# Designing an antibody against an excisionase-family protein

The target is an excisionase-family DNA binding domain protein from Ktedonobacter racemifer DSM 44963. Its site combines an exposed hydrophobic patch on a helix, the flanking loops and several charged side chains.

Target sequence: MKRRTLTAQDEPPHPPIQLQPLLIDVDTVAVVLSMGRTKVYELIAREELPVLRFGKAVRVYLPELQAWIVRRIQSERDLIA

Starting antibody Fv: VH: QVQLQESGPGLVKPSETLSVTCTVSGGSVSSSIVLNGWIRQPPGKGLEWIGSIFNGRSTNYNPSLKSRVTISVDTSKNQFSLKLSSVTAADTAVYYCARMELIYDEEEGILTLGGFAHWGQGTLVTVSS VL: DIQMTQSPSTLSASVGDSVTITCRASQSVYSKLAWYQQKPGKAPKLLIYKASTLQSGVPSRFSGSGSGTEFTLTISSLQPDDFATYYCQQYLGPLYTFGQGTKLEIK

A model of the two together, with the target as the first chain:
């Protein structure tokens, strides 16, 4: 999977309370993936994990992370089949 | 509001499997923004995190217990459960289920975990011959 | 494995005092640190998360500070209801650990 990096000058828009943004930090990605923090950074460095960059801050869009997991599982099945 | 309640047998024999279930009401056990966990406390001692499950799918376990612990989810009953195998007297404790939710951090502009804000009342499980 | 060490183990104080409890992490947990209060026979209650953010419904006499490896919980103007055991907990993830606890006793 190719890395997708967006450069932004501002934080994500602050939506109405019922429409909160779904950006998470690397620590939360580690929880979602059941991985150590070091392993998550390895995925980012290899451009395997799609991220958003806001200056030095790294963010991940939670729905995109979930979609990435699904795509990665499917890719593994296709290689085996 | 989200409420948690533990249930299970209060007595388990040595070498058997300890099993406790947490029933969640007012929220989904498999929510994509929720971490549900198990914490135990031996009588007169401190809190020990056993393990957690995020989104009803992603498990992580305390390394000291990992070979003996399984956390699972039953979405149809809105429950998550702990099984701890090969128990000894050292596993006698109050067992708590607890829940963290991702909350919006305006300063950082992200959703992040905010600590275990929801707890069951706990259930004592005694390991005795 | 991130170890959390609290001090002191037991603290005695009078109503109206200010007390401070310290929690040290064996490696940086940034600000992913929570404080809990527990009374005998009851479940823990979340007081503070993100090192210094007060949980809703918690009295403002509780405050937290610190980042990285060293954190403090301060209770100003101690009340009789503050009689409890206090735990810190790192939640950097994916593994979590609690401190050993500090028992706060009223003189």
């Amino acid at each position: 999977m190719k890395r997708r990096t967006l450069t932004a000058q501002d934080e994500p828009p602050h939506p109405p309370i019922q429409l909160q943004p779904l950006l998470i930090d690397v620590d939360t990605v580690a929880v979602v993936l059941s991985m150590g923090r070091t392993k998550v950074y390895e995925l980012i460095a290899r451009e395997e994990l799609p991220v958003l960059r806001f200056g030095k801050a790294v963010r991940v869009y939670l729905p995109e992370l979930q979609a990435w997991i699904v795509r990665r599982i499917q890719s593994e099945r296709d290689l085996i089949a | 509001q989200v409420q948690l309640q533990e249930s299970g047998p209060g007595l388990v024999k040595p070498s058997e499997t300890l099993s406790v279930t947490c029933t969640v009401s007012g929220g989904s056990v498999s929510s994509s923004i929720v971490l549900n966990g198990w914490i135990r406390q031996p009588p007169g001692k401190g809190l020990e995190w056993i393990g957690s499950i995020f989104n009803g799918r992603s498990t992580n376990y305390n390394p000291s217990l990992k070979s003996r612990v399984t956390i699972s989810v039953d979405t149809s009953k809105n429950q998550f459960s702990l099984k701890l195998s090969s128990v000894t007297a050292a596993d006698t404790a109050v067992y708590y289920c607890a829940r963290m939710e991702l909350i919006y951090d305006e300063e950082e502009g992200i959703l992040t975990l905010g600590g275990f804000a929801h707890w069951g009342q706990g259930t004592l499980v005694t390991v005795s011959s | 494995d991130i170890q959390m060490t609290q001090s002191p183990s037991t603290l005695s104080a009078s109503v109206g005092d200010s007390v401070t409890i310290t929690c040290r992490a064996s490696q940086s947990v940034y600000s992913k640190l929570a404080w809990y209060q527990q009374k005998p026979g009851k479940a823990p209650k979340l007081l503070i998360y993100k090192a210094s953010t007060l949980q809703s419904g918690v009295p403002s006499r509780f405050s937290g500070s610190g980042s990285g490896t060293e954190f403090t919980l301060t209770i100003s103007s101690l009340q009789p209801d503050d009689f409890a055991t206090y735990y810190c907990q790192q939640y950097l993830g994916p593994l979590y650990t609690f401190g050993q606890g500090t028992k706060l006793e009223i003189k």

All structures and binding outcomes here are computational predictions, and none comes from an assay. Residues are numbered sequentially along each chain. Each variant is built from and compared with the incumbent, the best design so far, and its substitutions are kept only if it does better.

## Threonine in place of heavy-chain Ser32

Heavy-chain Ser32 grazes target Leu62 and Gln66. What happens to binding with threonine here?

Predicted binding is roughly unchanged. The variant cannot be placed reliably on the target, so the added methyl group's role is unclear.

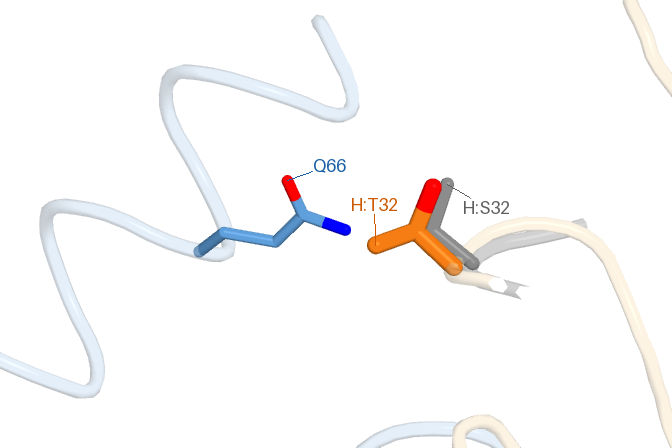
Threonine (orange) in place of heavy-chain Ser32 (gray), with target Gln66 (blue). Here and below, any dashes link polar atoms that lie close in one sampled model; the text follows the consensus of the predictions, so the two can differ.

## Tyrosine in place of heavy-chain Glu106

Heavy-chain Glu106, in CDR-H3, has no lasting contact with the target. Should tyrosine be avoided here?

Not necessarily: it is predicted to be neutral. The new pose is uncertain, but the acidic side chain seems dispensable.

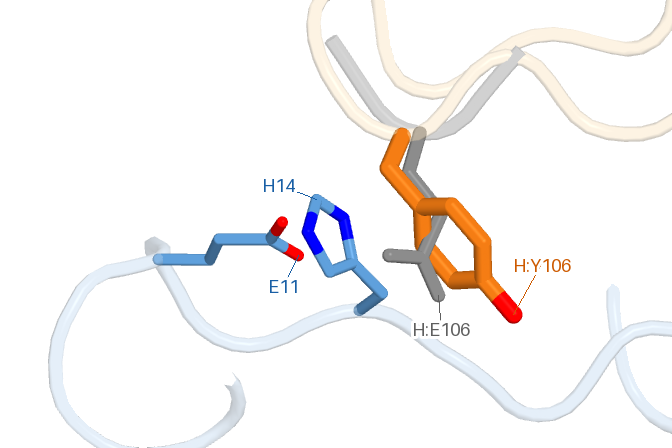
Tyrosine in place of heavy-chain Glu106, with target Glu11 and His14.

## Serine in place of light-chain Tyr30

Light-chain Tyr30, in CDR-L1, rests against target Arg37. Does a serine variant bind more poorly than the incumbent?

No, computed binding is comparable. Serine makes no steady contact, suggesting that the ring's packing contributes little.

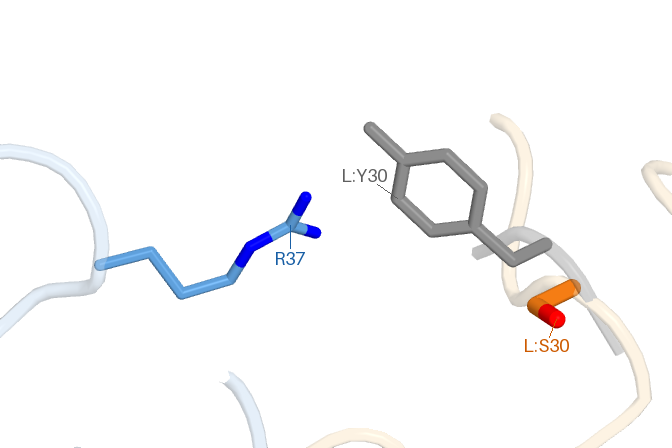
Serine in place of light-chain Tyr30, with target Arg37.

## Threonine in place of light-chain Leu92

Light-chain Leu92, in CDR-L3, lies against target Asp27. Would binding suffer with threonine?

No, it is expected to hold steady. Threonine only brushes Asp27, but light-chain Lys32 now packs there, and heavy-chain Asn60 and Thr112 gain hydrogen bonds to the target, perhaps compensating.

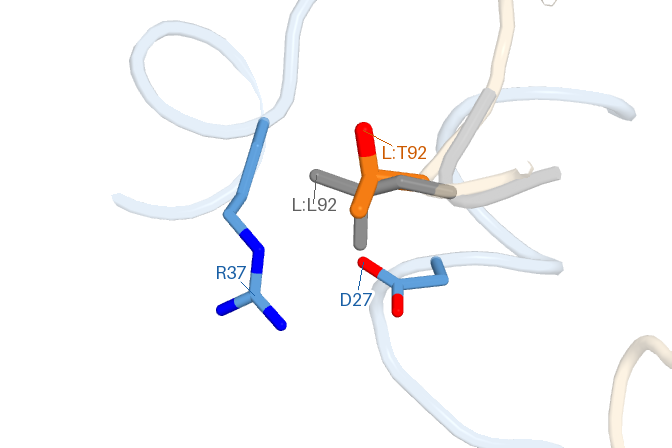
Threonine in place of light-chain Leu92, with target Asp27 and Arg37.

## Leucine in place of heavy-chain Ile110

Heavy-chain Ile110, in CDR-H3, nestles among target Leu23, Ile24, Asp25 and Arg59. Would leucine be a gain or a loss?

A predicted gain, making this the incumbent. Leucine keeps those contacts except Ile24. Elsewhere, heavy-chain Asn55 gains a hydrogen bond to target Gln66, and heavy-chain Asn60 bonds to target Ser34 and the Val31 backbone. Moving the side chain's branch point may let the antibody settle differently.

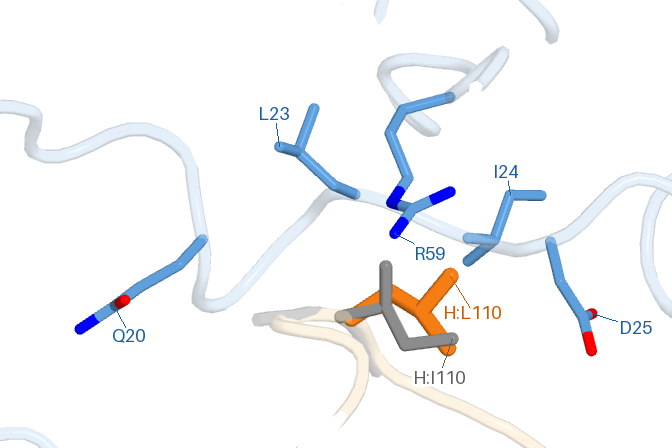
Leucine in place of heavy-chain Ile110, with target Leu23, Ile24, Asp25 and Arg59.

## Isoleucine in place of heavy-chain Leu110, arginine in place of light-chain Pro94

Heavy-chain Leu110 touches target Leu23, Asp25 and Arg59, while light-chain Pro94 touches target Ala30, Ser34 and Met35. What is the expected effect of substituting both?

The pair is expected to enhance binding and gives the new incumbent. Isoleucine keeps leucine's contacts. Arginine lies along target Val31, Ser34 and Met35 and hydrogen-bonds to the Met35 backbone. Light-chain Gly93 gains a backbone bond to target Asp27, and heavy-chain Leu35 meets target Val31.

With isoleucine restored, arginine is the only difference from the start, so it accounts for the gain over that design. Its long stem and hydrogen-bonding tip probably suit the exposed backbone beyond the helix.

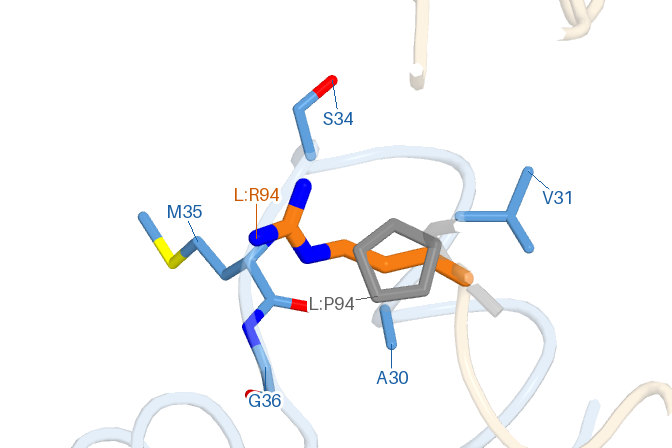
Arginine in place of light-chain Pro94, with target Ala30, Val31, Ser34 and Met35.

## Valine in place of heavy-chain Ser58, leucine in place of heavy-chain Glu108

Heavy-chain Ser58 touches target Val32 and hydrogen-bonds to its backbone. Heavy-chain Glu108 holds target Arg59 through a salt bridge and a backbone hydrogen bond. What happens if both become hydrophobic?

Predicted binding gets weaker. Valine merely skims the target and loses the hydrogen bond, while leucine keeps the backbone bond without the salt bridge. Either missing polar interaction could be responsible.

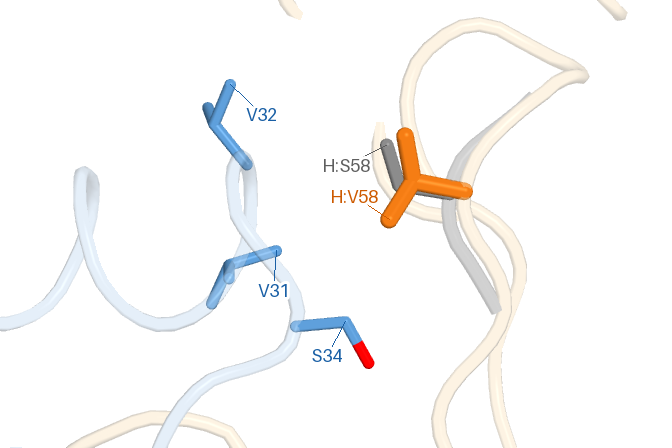
Valine in place of heavy-chain Ser58, overlaid in the new pose, with target Val31, Val32 and Ser34.

## Aspartate in place of light-chain Tyr30, proline in place of light-chain Arg94

Light-chain Tyr30 now only grazes target Arg37, and light-chain Arg94 spans target Val31, Ser34 and Met35. Should this pair of substitutions be avoided?

Yes, computed binding drops sharply. Aspartate forms a salt bridge with target Arg37 but sits near the like charge of target Asp27. Proline still packs, yet the bond to target Met35 disappears, as does that between light-chain Gly93 and target Asp27. Losing arginine probably hurts, and repulsion may add to the cost.

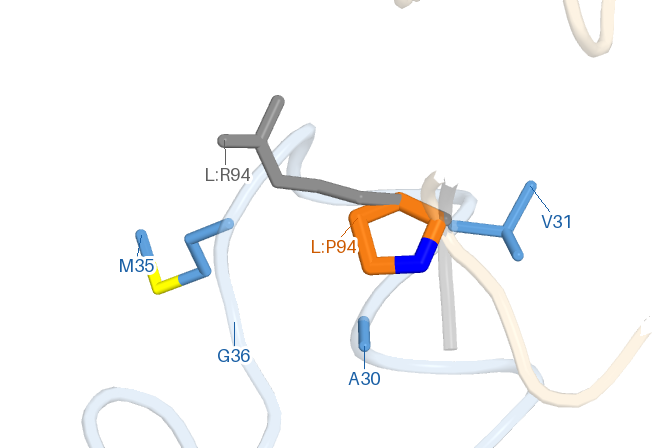
Proline in place of light-chain Arg94, overlaid in the new pose, with target Ala30, Val31 and Met35.

## Tyrosine in place of heavy-chain Phe54

Heavy-chain Phe54, in CDR-H2, covers target Val31 and Val32. Does tyrosine make a poorer binder?

No, modelled binding is comparable. Tyrosine covers the same valines, though heavy-chain Leu35 and Asn60 lose their contacts with target Val31. The shared ring probably does the work.

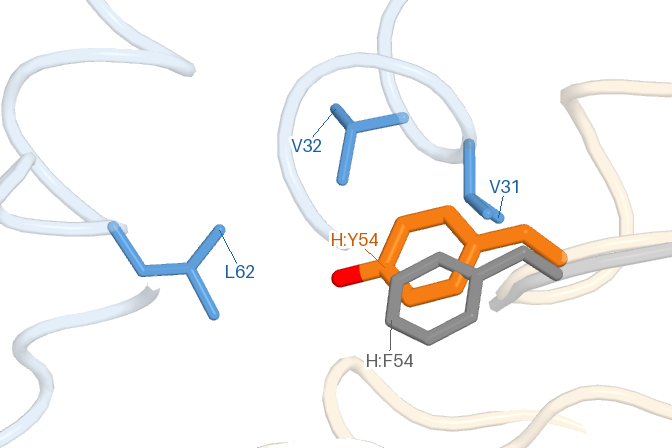
Tyrosine in place of heavy-chain Phe54, overlaid in the new pose, with target Val31, Val32 and Leu62.

## Phenylalanine in place of heavy-chain Ile33, tyrosine in place of light-chain Leu95

Neither heavy-chain Ile33 nor light-chain Leu95 touches the target consistently. Would binding suffer if both became aromatic?

No, it is predicted to hold steady. Phenylalanine reaches target Leu22 and Leu62, tyrosine finds no stable partner, and light-chain Arg94 adds a bond to the backbone of target Ser34. The contacts do not explain why no gain follows.

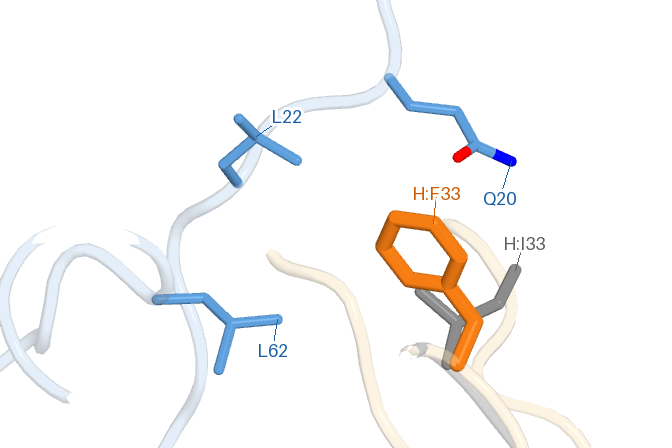
Phenylalanine in place of heavy-chain Ile33, with target Gln20, Leu22 and Leu62.

## Aspartate in place of heavy-chain Glu108, valine in place of light-chain Gly93

Heavy-chain Glu108 pairs with target Arg59, and the backbone of light-chain Gly93 bonds to target Asp27. Are these substitutions a gain or a loss?

A large predicted loss. Aspartate keeps the backbone bond to target Arg59 but loses the salt bridge, apparently lacking the reach. Valine presses against target Asp27 without the hydrogen bond, and several heavy-chain contacts with the target's valines vanish. The two effects cannot be separated.

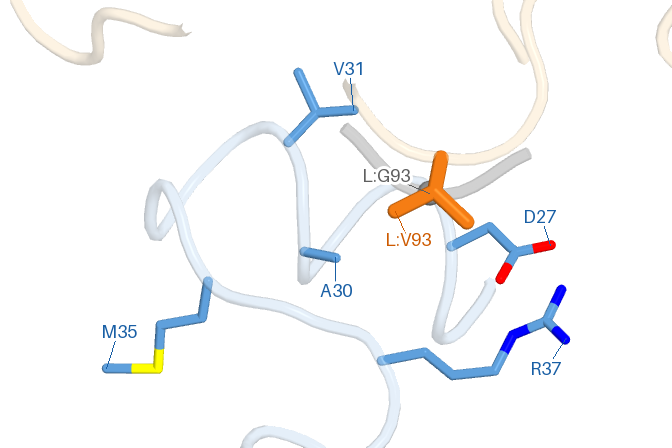
Valine in place of light-chain Gly93, with target Asp27, Ala30, Val31 and Arg37.

## Phenylalanine in place of heavy-chain Leu35

Heavy-chain Leu35, in CDR-H1, touches target Val31. What effect is expected from phenylalanine?

It is expected to diminish binding greatly. The new ring touches target Val31, but heavy-chain Phe54 no longer does. The extra bulk probably disrupts packing around the helix.

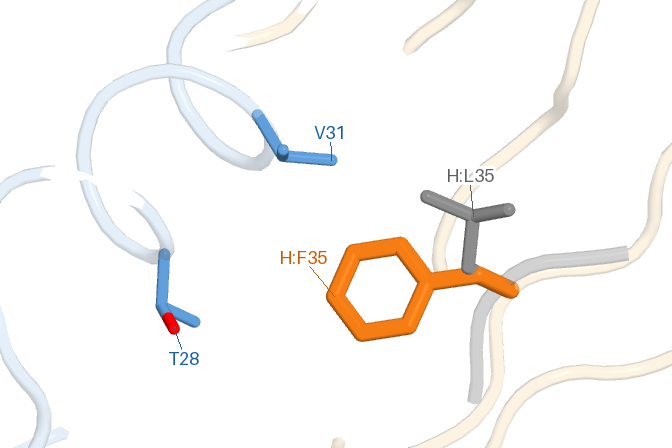
Phenylalanine in place of heavy-chain Leu35, overlaid in the new pose, with target Thr28 and Val31.

## Tyrosine in place of heavy-chain Leu111

Heavy-chain Leu111, in CDR-H3, rests on target Pro21 and Leu22 and bonds backbone to backbone with target Leu23. What happens with tyrosine?

Predicted binding improves, and this variant becomes the incumbent. Tyrosine retains those interactions, extends over target Gln20 and hydrogen-bonds to target Gln18. Heavy-chain Ile33 and Tyr104 also gain packing against this loop, while heavy-chain Leu35 and Thr112 lose contacts. A broad ring with a polar tip seems to suit the loop's mix of hydrophobic and amide side chains.

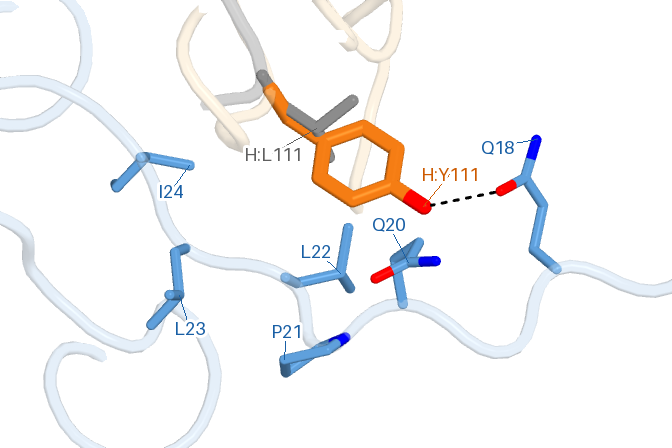
Tyrosine in place of heavy-chain Leu111, with target Gln18, Gln20, Pro21, Leu22 and Leu23.

## Glutamine in place of heavy-chain Tyr111, leucine in place of light-chain Arg94

Heavy-chain Tyr111 lines the target loop around Pro21, and light-chain Arg94 engages target Val31, Ser34 and Met35. Should this combination be avoided?

Yes, predicted binding falls steeply. No reliable pose emerges, but glutamine lacks the ring and leucine's side chain cannot hydrogen-bond, so the hold on either loop may weaken.

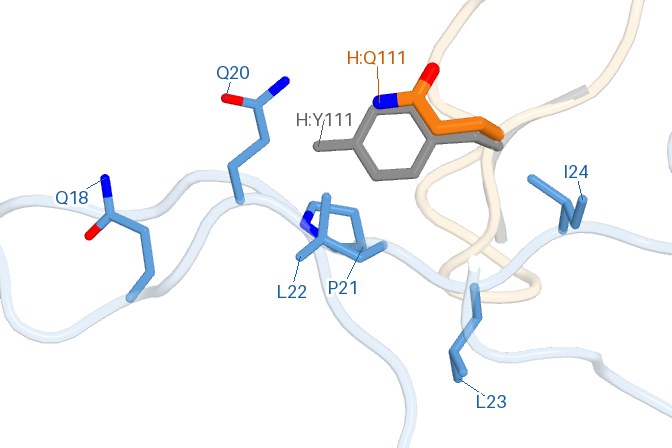
Glutamine in place of heavy-chain Tyr111, with target Gln18, Gln20, Pro21, Leu22 and Leu23.

## Tyrosine in place of heavy-chain Phe54, alongside heavy-chain Tyr111

Heavy-chain Phe54 still covers target Val31 and Val32. Does the tyrosine variant bind more poorly in this setting?

No, computed binding is again comparable. Both valines stay covered, with some contacts lost and another gained elsewhere. The hydroxyl appears tolerated but unnecessary.

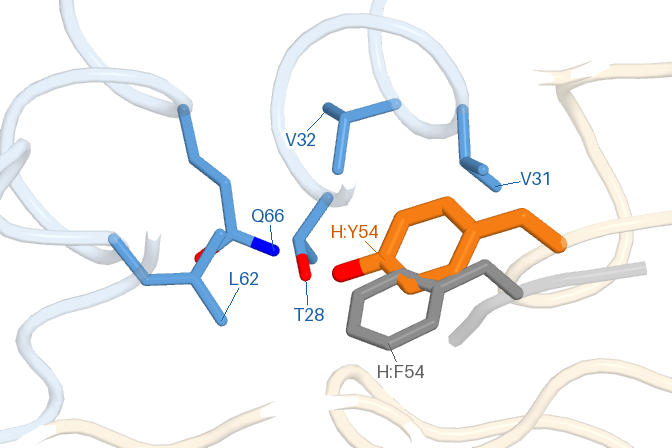
Tyrosine in place of heavy-chain Phe54, with target Val31, Val32, Leu62 and Gln66.

## Isoleucine in place of heavy-chain Phe54, tyrosine in place of light-chain Lys32

Heavy-chain Phe54 sits on the target's valine pair, while light-chain Lys32 forms a salt bridge with target Asp25 and touches target Asp27. Would binding suffer if both were replaced?

Yes, it is predicted to suffer severely. The pose is too uncertain to read, but the variant gives up both a ring over a hydrophobic patch and a positive charge beside acidic residues. Either could matter.

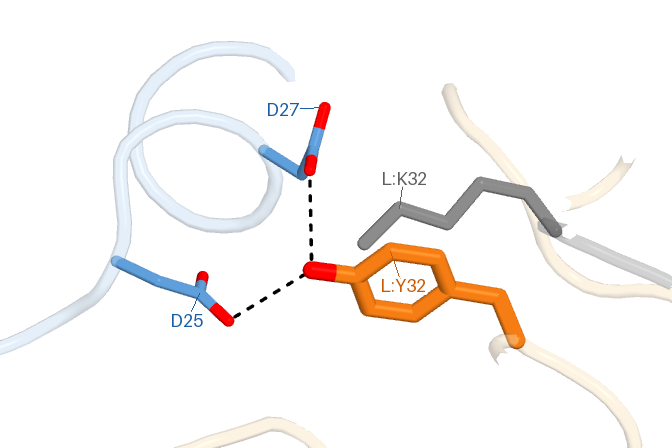
Tyrosine in place of light-chain Lys32, with target Asp25 and Asp27.

## Isoleucine in place of heavy-chain Phe54

In the incumbent, heavy-chain Phe54 lies across target Val31 and Val32. Is isoleucine alone a gain or a loss?

A predicted loss. Isoleucine touches both valines, but heavy-chain Asn55 loses its bond to target Gln66. Since tyrosine is tolerated, a flat ring probably fits better than a branched chain. The loss is smaller than for the preceding pair, suggesting that replacing light-chain Lys32 also carries a cost.

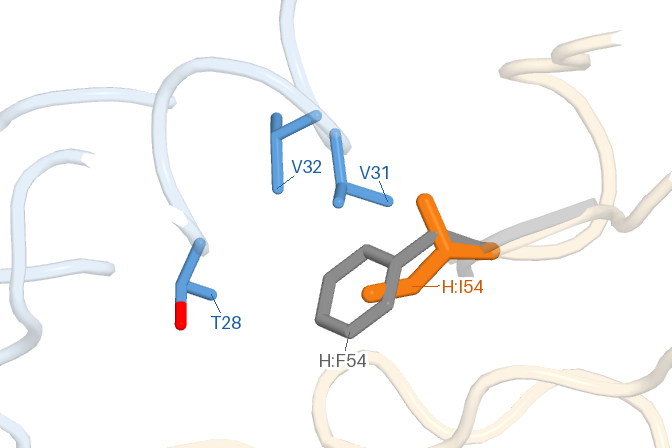
Isoleucine in place of heavy-chain Phe54, with target Thr28, Val31 and Val32.

## What this target wants from a binder

The best design carries arginine in place of light-chain Pro94 and tyrosine in place of heavy-chain Leu111. It is predicted to bind far better than the start, with moderate confidence in the modelled interface.

Final sequence: VH: QVQLQESGPGLVKPSETLSVTCTVSGGSVSSSIVLNGWIRQPPGKGLEWIGSIFNGRSTNYNPSLKSRVTISVDTSKNQFSLKLSSVTAADTAVYYCARMELIYDEEEGIYTLGGFAHWGQGTLVTVSS VL: DIQMTQSPSTLSASVGDSVTITCRASQSVYSKLAWYQQKPGKAPKLLIYKASTLQSGVPSRFSGSGSGTEFTLTISSLQPDDFATYYCQQYLGRLYTFGQGTKLEIK

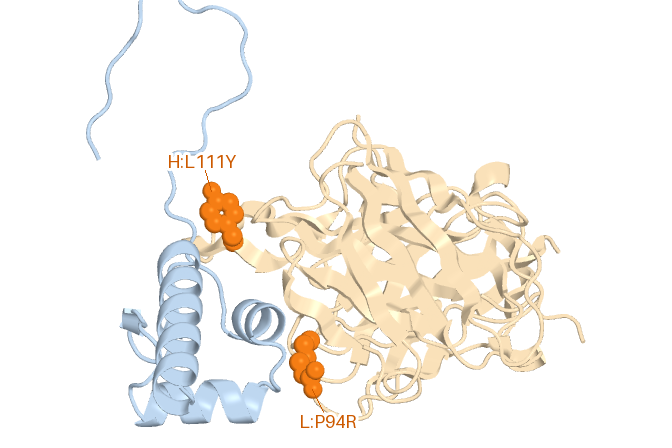
The final complex, with the target pale blue, the binder pale orange and side chains that differ from the start as orange spheres.

The predictions favor side chains that both pack and hydrogen-bond at the loops flanking the helix: heavy-chain Tyr111 along target Gln18 to Leu23, and light-chain Arg94 at target Met35. Between them, they favor phenylalanine or tyrosine at heavy-chain position 54, over target Val31 and Val32. Heavy-chain position 110 suits a branched hydrophobic residue; leucine does better than isoleucine in the starting design but is untested alongside light-chain Arg94.

On the less direct evidence of paired substitutions, they also favor keeping heavy-chain Glu108 opposite target Arg59, light-chain Lys32 opposite target Asp25, and the small, hydrogen-bonding heavy-chain Ser58 and light-chain Gly93. They argue against a bulky ring at heavy-chain position 35, isoleucine at heavy-chain position 54 and, more tentatively, a negative charge beside target Asp27.